# Nanobody edits against a WYL domain-containing protein

A phenylalanine sits on a strand of the target, a WYL domain-containing protein from an Armatimonadota bacterium, in a site that mixes hydrophobic and charged side chains. Every structure here is a prediction, and each statement about binding is inferred from those models, with nothing measured.

Target sequence: MDFEKLDRELDKGKKIAVTYEYPSTIRDKATGSIYRQRTDELLDVAPERKRLFVRYKGKTPIWIEAYEVIRIEGMESKS

Starting nanobody: DVQLVESGGGLVQPGGSLRLSCAASESNFANYVMAWYRQGPGEQRELVAVIEKDSMTIYADSVKGRFTISRDNAKNMVYLLMSNLRPEDTAVYYCNRLWREPWGQGTQVTVSS

Backbone model:
Amino acid sequence: MDFEKLDRELDKGKKIAVTYEYPSTIRDKATGSIYRQRTDELLDVAPERKRLFVRYKGKTPIWIEAYEVIRIEGMESKS
Amino acid sequence: DVQLVESGGGLVQPGGSLRLSCAASESNFANYVMAWYRQGPGEQRELVAVIEKDSMTIYADSVKGRFTISRDNAKNMVYLLMSNLRPEDTAVYYCNRLWREPWGQGTQVTVSS
């Protein structure tokens, strides 16, 4: 995760979408553990904590761990 | 170097109120998620309240209903209105972006009868 690049993009006021894996309750349902994916807006980052702050379902700010991130979009270059 | 200046702390009786202020010198303040933290005697710094760029907020369970975080982007200010204060709220209070170095000096809040 390149937090310095994310900081530069956020400082420019760019909207950034984060696709991340989040745990469901599947671990307790006969081990049908299916991690789901969501894409939410990035609000800010905490590099020293290796966490991102996203707007869950367009409403509620939540923390996600950097290792849960699958892809980041809306940064200057996606190629 | 100090980019954040916390103020408004003091000695207050249980049940009392205080308003903390945080002056930020960052030109991008309006785009930042800002937060108040506190560190009690012998404790680690803990998150108290968070306010994001569109003024949605999150509070630690221990302060819900008693503390209110707010911001003034035109003045680069963050505030923490503390009501119904308790002795366990005694701490040095810090303002910062999300867990970023360096930290300011903080402002001491002491709740004692």

Numbering runs sequentially along each chain, not by an antibody scheme, and residues belong to the binder unless marked as the target's. Initially, Val33, Val50, Ile58 and Leu98 surround that phenylalanine, target Phe53. Each variant is built on and compared with the reference, the best design so far.

## Tyr32His + Asp54Tyr + Met56Gly

The modelled interaction gets stronger, and this variant becomes the reference. In CDR1, His32 hydrogen-bonds to target Asp11, which tyrosine only grazed. In CDR2, Tyr54 hydrogen-bonds to target Glu41 and lies against target Leu43 and Arg55. These gains may outweigh losing the salt bridges from Asp54 and Glu52 to target Arg55, and methionine's packing against target Pro61.

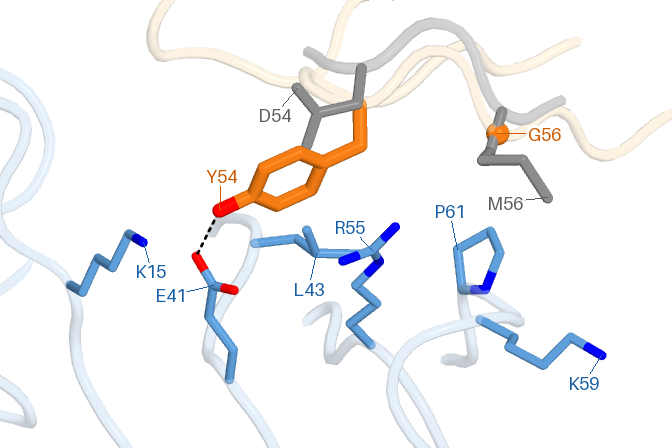
Asp54Tyr and Met56Gly, old side chains gray and new orange, near target Glu41, Leu43, Arg55 and Pro61 in blue. Each close-up shows one of several predicted models, with close polar atoms joined by dashes; the description keeps to bonds found in a majority of the models.

## Asn28Gln + Glu52Asp + Trp99Tyr

Predicted affinity is higher, and all three edits carry forward. In CDR3, Tyr99 reaches target Ala46 and Trp63 as well as Arg49, a plausible gain in nonpolar packing. Gln28 still rests on target Asp11, while the shorter Asp52 keeps target Leu43 but loses target Phe53 and Pro61.

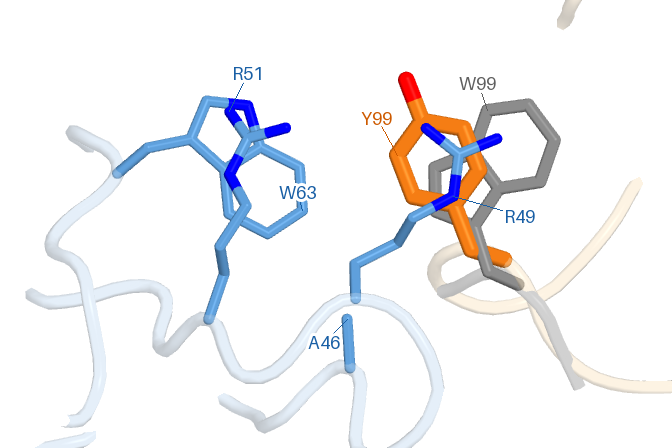
Trp99Tyr beside target Ala46, Arg49 and Trp63.

## Gln28Ile + Tyr54Asp + Arg100Lys

This is a much poorer predicted binder. Asp54 regains its salt bridge to target Arg55, but gives up the ring's packing and puts negative charge beside target Glu41. In CDR3, Lys100 loses arginine's salt bridges to target Asp7 and Asp44. Ile28 only brushes target Asp11.

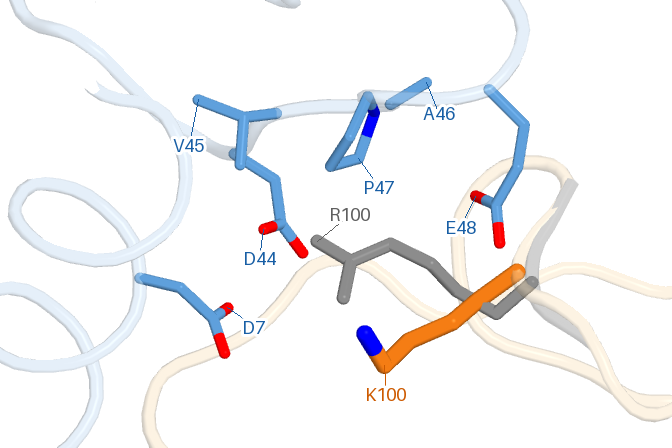
Arg100Lys near target Asp7, Asp44 and Val45.

## Val33Ala + Asp52Thr + Tyr54Ile

Predicted affinity drops sharply, and the binder cannot be placed reliably. All three replaced side chains touch target Leu43 in the reference, so the edits may uncover it together. Isoleucine also cannot supply tyrosine's hydrogen bond to target Glu41.

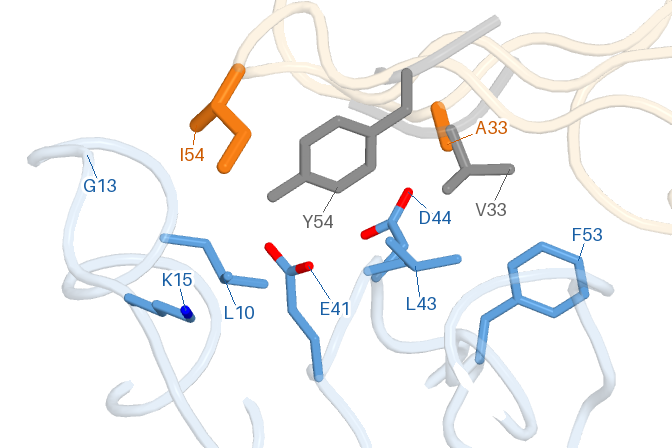
Val33Ala and Tyr54Ile with target Glu41, Leu43, Asp44 and Phe53.

## Val50Ile + Tyr54His + Arg97His + Leu98Met

By the model, this variant is far less likely to bind, and its pose is uncertain. Histidine probably cannot sustain Arg97's salt bridges to target Asp7 and Asp44. The other edits may disturb the fit around target Leu43 and Phe53.

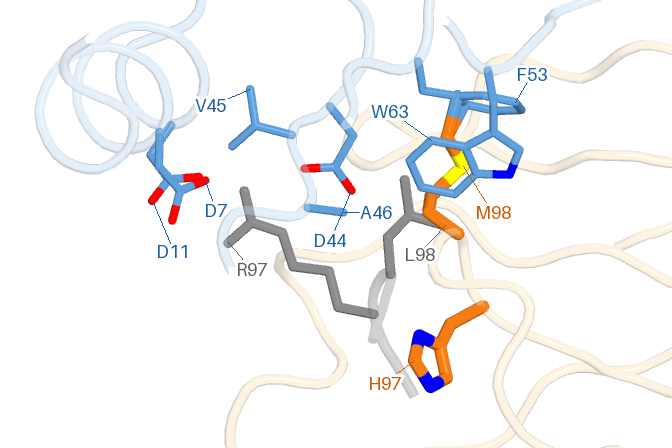
Leu98Met and Arg97His near target Asp7, Asp44, Phe53 and Trp63.

## Tyr54Leu + Gly56Ala + Arg100Tyr

The modelled interaction gets much weaker, with no dependable structure to inspect. Leucine lacks the hydroxyl that bonds to target Glu41, and Tyr100 lacks the charge that pairs with target Asp7 and Asp44. Ala56 may also restrict the CDR2 backbone.

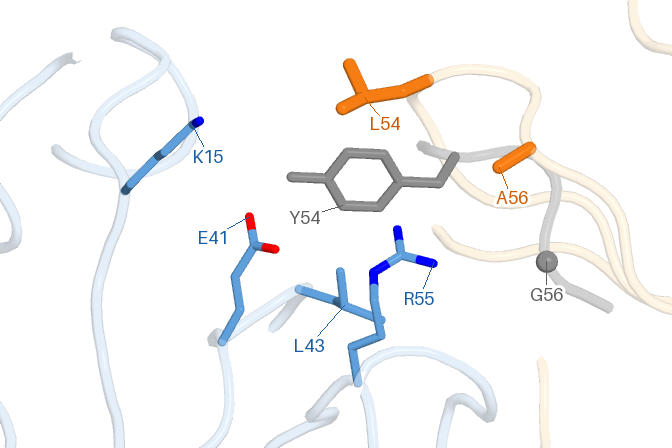
Tyr54Leu and Gly56Ala with target Glu41, Leu43 and Arg55.

## Gly56Ile + Thr57Trp + Arg100His

Predicted affinity is far lower. His100 trades arginine's salt bridges for contact with target Ala46. The added CDR2 bulk finds little to hold: Ile56 skims target Arg55 and Lys59, and Trp57 has no consistent partner. Ile58 also slips off target Phe53.

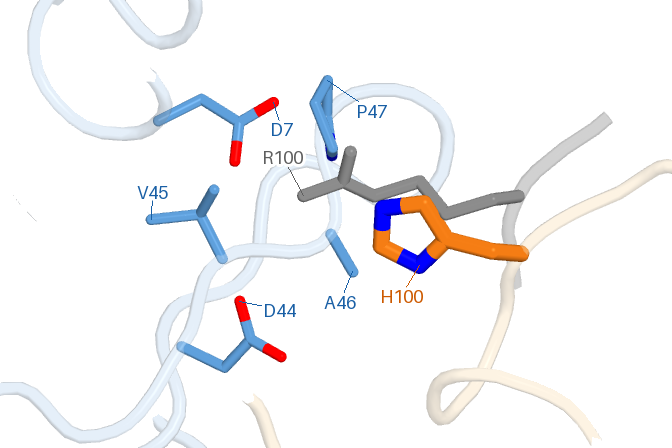
Arg100His near target Asp7, Asp44 and Ala46.

## Tyr54Arg + Arg97Asn + Tyr99Lys + Glu101Gly

The result is a far poorer predicted binder, with no settled orientation. Two aromatic rings that lay against target Arg55 and Arg49 become positive side chains. Lost packing and repulsion may outweigh any relief from removing Glu101's charge near target Glu48.

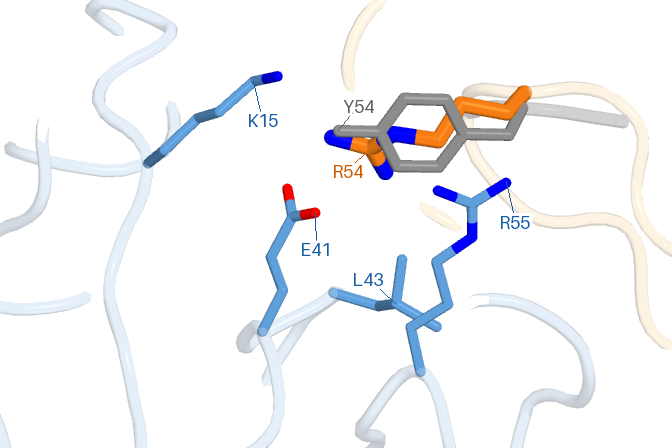
Tyr54Arg, overlaid on the reference pose, beside target Glu41, Leu43 and Arg55.

## Gln28Thr + Ser55Gly + Ile58Val + Arg100Lys

This variant is a better predicted binder and becomes the reference. Thr28 keeps contact with target Asp11, and position 55 stays off the interface. Val58 loses target Phe53, and Lys100 loses arginine's contacts. Elsewhere, His32 gains packing on target Leu10 and a hydrogen bond to target Asp44, and Glu101 no longer sits close to target Glu48.

These contacts explain the gain only partly, since the earlier Lys100 variant shows the same His32 gains. Its decline now seems more attributable to Tyr54Asp or Gln28Ile.

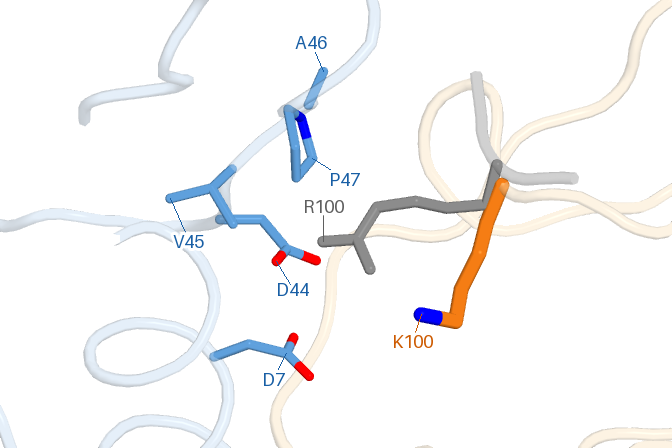
Arg100Lys with target Asp7, Asp44, Val45 and Pro47.

## Val33Ala + Asp52Glu + Arg97Tyr + Tyr99Trp

Predicted affinity rises, and the reference takes all four edits. Ala33 lets go of target Leu43 but keeps its backbone hydrogen bond to target Asp44. The longer Glu52 spans target Leu43, Phe53 and Pro61, and Trp99 covers target Ala46 in addition to Arg49 and Trp63. Lys53 picks up target Leu43, and Val58 reaches target Phe53 as Leu98 leaves it. Tyr97 makes no lasting contact, so broader packing appears to compensate for arginine's lost salt bridges.

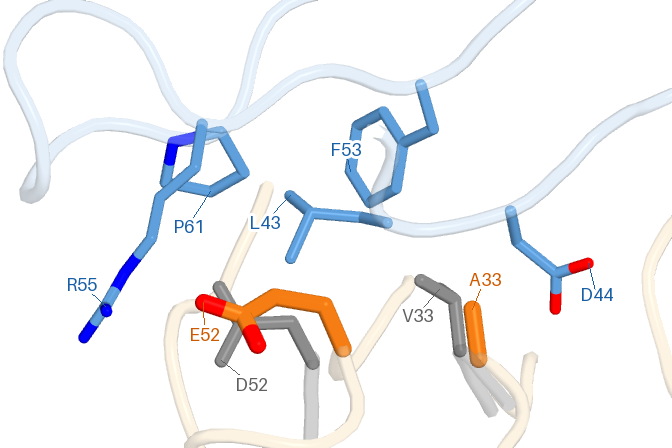
Val33Ala and Asp52Glu among target Leu43, Asp44, Phe53 and Pro61.

## Ala33His + Val50Tyr + Glu52Ile + Trp99Glu

Binding becomes far less likely by the model, which finds no trustworthy arrangement. His33 and Tyr50 may crowd target Phe53, where smaller side chains fit. Glu99 removes the ring lying against target Arg49 and Trp63.

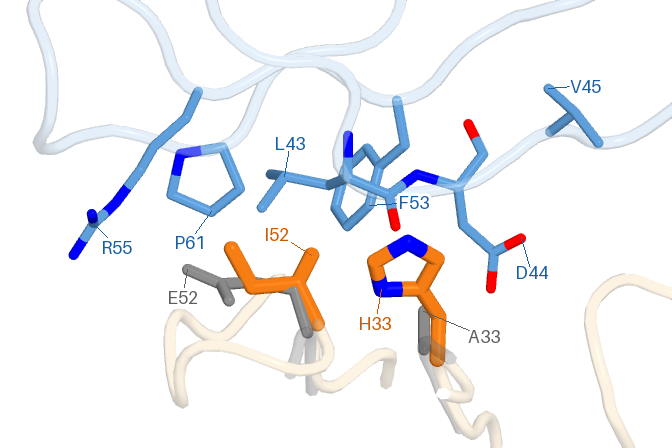
Glu52Ile and Ala33His, overlaid on the reference pose, near target Leu43, Asp44 and Phe53.

## Ala33Val + Lys53Arg + Thr57Ser

The modelled interaction weakens greatly, and the binder shifts. Lys53 pairs with target Glu41, whereas Arg53 pairs with target Asp7, Asp11 and Asp44. Thr28, Asn31 and His32 lose contacts with the target's helix, suggesting that arginine draws the binder out of register. Val33 regains target Leu43, and Ser57 has no stable partner.

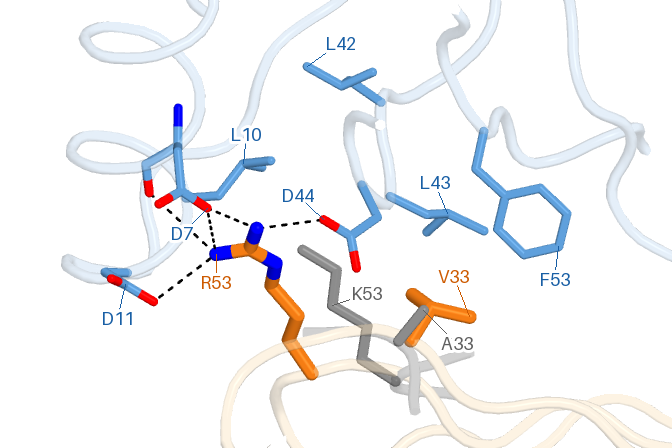
Lys53Arg and Ala33Val with target Asp7, Asp11, Leu43 and Asp44.

## Asn31Pro + Gly56Trp + Val58Ile

Predicted affinity is much lower, and the new contacts cannot be read reliably. Proline likely removes Asn31's hydrogen bond to the backbone of target Asp11, while Trp56 may crowd CDR2. Ile58, present in earlier references, is a less likely cause.

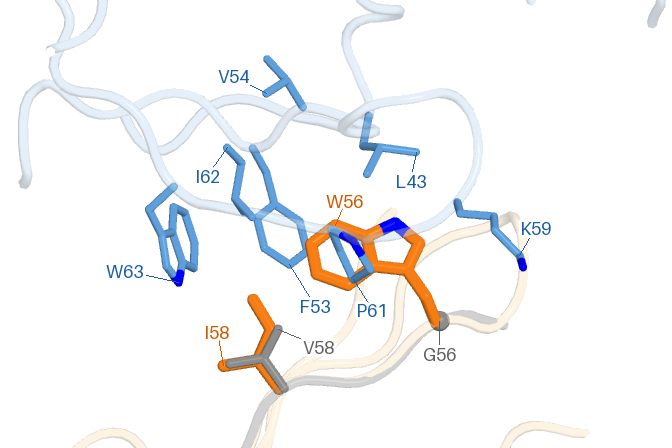
Val58Ile and Gly56Trp, overlaid on the reference pose, near target Phe53, Lys59 and Pro61.

## Thr28Asn + Val50Thr + Tyr54Gly

This is a poorer predicted binder. Asn28 adds a hydrogen bond to target Asp11, and Thr50 stays against target Phe53. Gly54 gives up the ring's hold on target Glu41, Leu43 and Arg55. That is the likeliest cost, perhaps softened by a restored salt bridge from Glu52 to target Arg55.

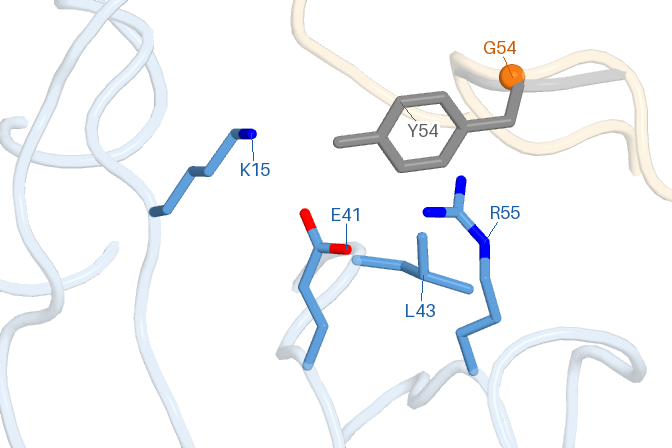
Tyr54Gly beside target Glu41, Leu43 and Arg55.

## Glu52Lys + Tyr54Gln + Gly56Asp + Lys100Arg

The modelled interaction is far weaker, and the binder's placement is unclear. Lys52 reverses a charge near target Arg55, and Gln54 removes the neighbouring aromatic packing. The CDR2 edits are more suspect than Arg100, which earlier references accommodate.

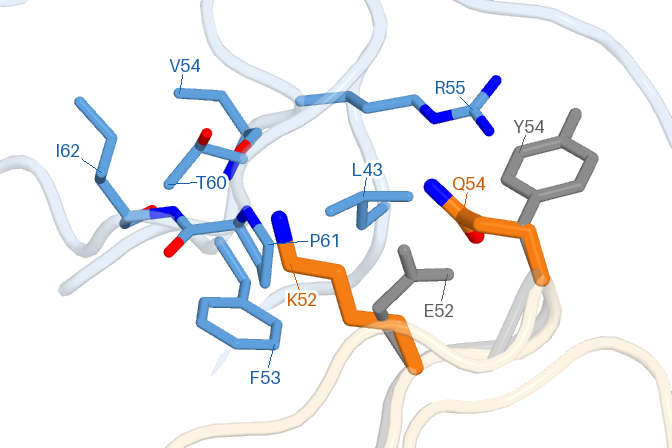
Glu52Lys and Tyr54Gln, overlaid on the reference pose, near target Leu43, Phe53 and Arg55.

## Asn31Gln + Tyr54Arg + Val58Thr + Leu98Glu

The model makes this variant much less likely to bind and yields no credible complex. Glu98 puts an acid where leucine rests on target Asp44, Ala46 and Trp63, and Arg54 brings positive charge toward target Arg55. Both could replace packing with repulsion.

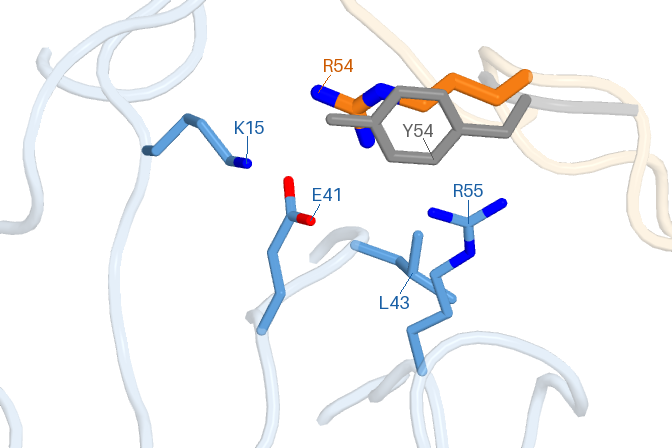
Tyr54Arg, overlaid on the reference pose, with target Lys15, Glu41 and Arg55.

## Thr28Asp + Asn31Arg + Tyr54Lys + Gly56Tyr

Predicted affinity falls steeply, leaving the pose unresolved. Judging from the reference, Asp28 may repel target Asp11, and Lys54 may repel target Arg55. The bulkier Arg31 and Tyr56 could also disturb their loops.

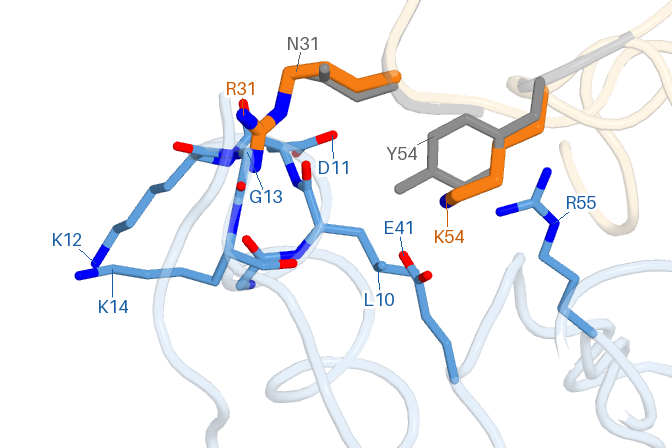
Tyr54Lys and Asn31Arg, overlaid on the reference pose, near target Asp11, Glu41 and Arg55.

## Asn31Arg + Lys53Tyr + Gly56Trp

This variant is a much poorer predicted binder, without a reliable docking. Tyr53 cannot form lysine's salt bridge to target Glu41, and Arg31 may be too long to keep the bond to the backbone of target Asp11. Trp56 replaces a flexible glycine with bulk.

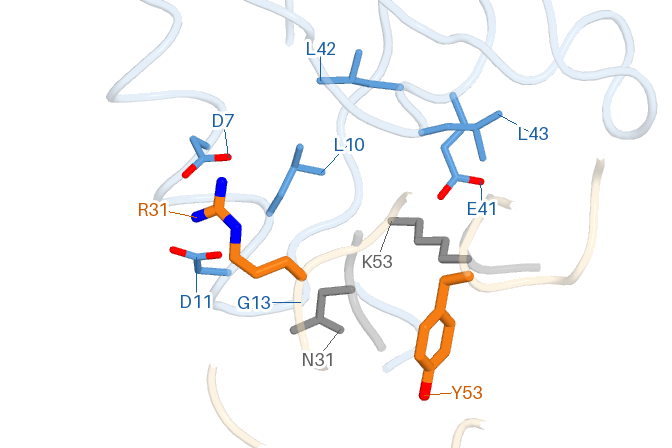
Asn31Arg and Lys53Tyr, overlaid on the reference pose, near target Asp11, Glu41 and Leu43.

## What the target wants from a binder

The best design is the reference made by Val33Ala + Asp52Glu + Arg97Tyr + Tyr99Trp. It is a far better predicted binder than the start, with a confidently modelled interface. Positions 52 and 99 are back to their starting residues, leaving Asn28Thr + Tyr32His + Val33Ala + Asp54Tyr + Ser55Gly + Met56Gly + Ile58Val + Arg97Tyr + Arg100Lys.

Final sequence: DVQLVESGGGLVQPGGSLRLSCAASESTFANHAMAWYRQGPGEQRELVAVIEKYGGTVYADSVKGRFTISRDNAKNMVYLLMSNLRPEDTAVYYCNYLWKEPWGQGTQVTVSS

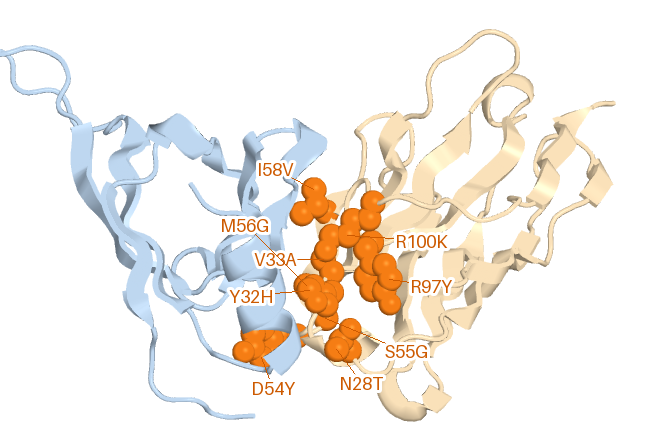
The final complex, with the target pale blue, the binder pale orange and side chains that differ from the start as orange spheres.

Edits always come in groups here, so each positional preference is an inference. The predictions favor compact nonpolar side chains around target Phe53, supplied by Ala33, Val50 and Val58, with Glu52 long enough to lie alongside. They also favor Leu98 and an aromatic ring at position 99 against target Ala46 and Trp63.

At the polar edges, the predictions favor Asn31 and His32 hydrogen-bonding to target Asp11, His32 and the Ala33 backbone bonding to target Asp44, and Lys53 pairing with target Glu41. Tyr54 offers both a hydroxyl and a flat packing surface, and every variant replacing it has lower predicted affinity. Lys100 pairs with target Asp7 in the final model, but arginine appears dispensable at both 97 and 100.

The predictions disfavor combinations that enlarge Gly56, replace Asn31 or Lys53, crowd target Phe53, or put like charges beside target Asp11, Asp44 or Arg55.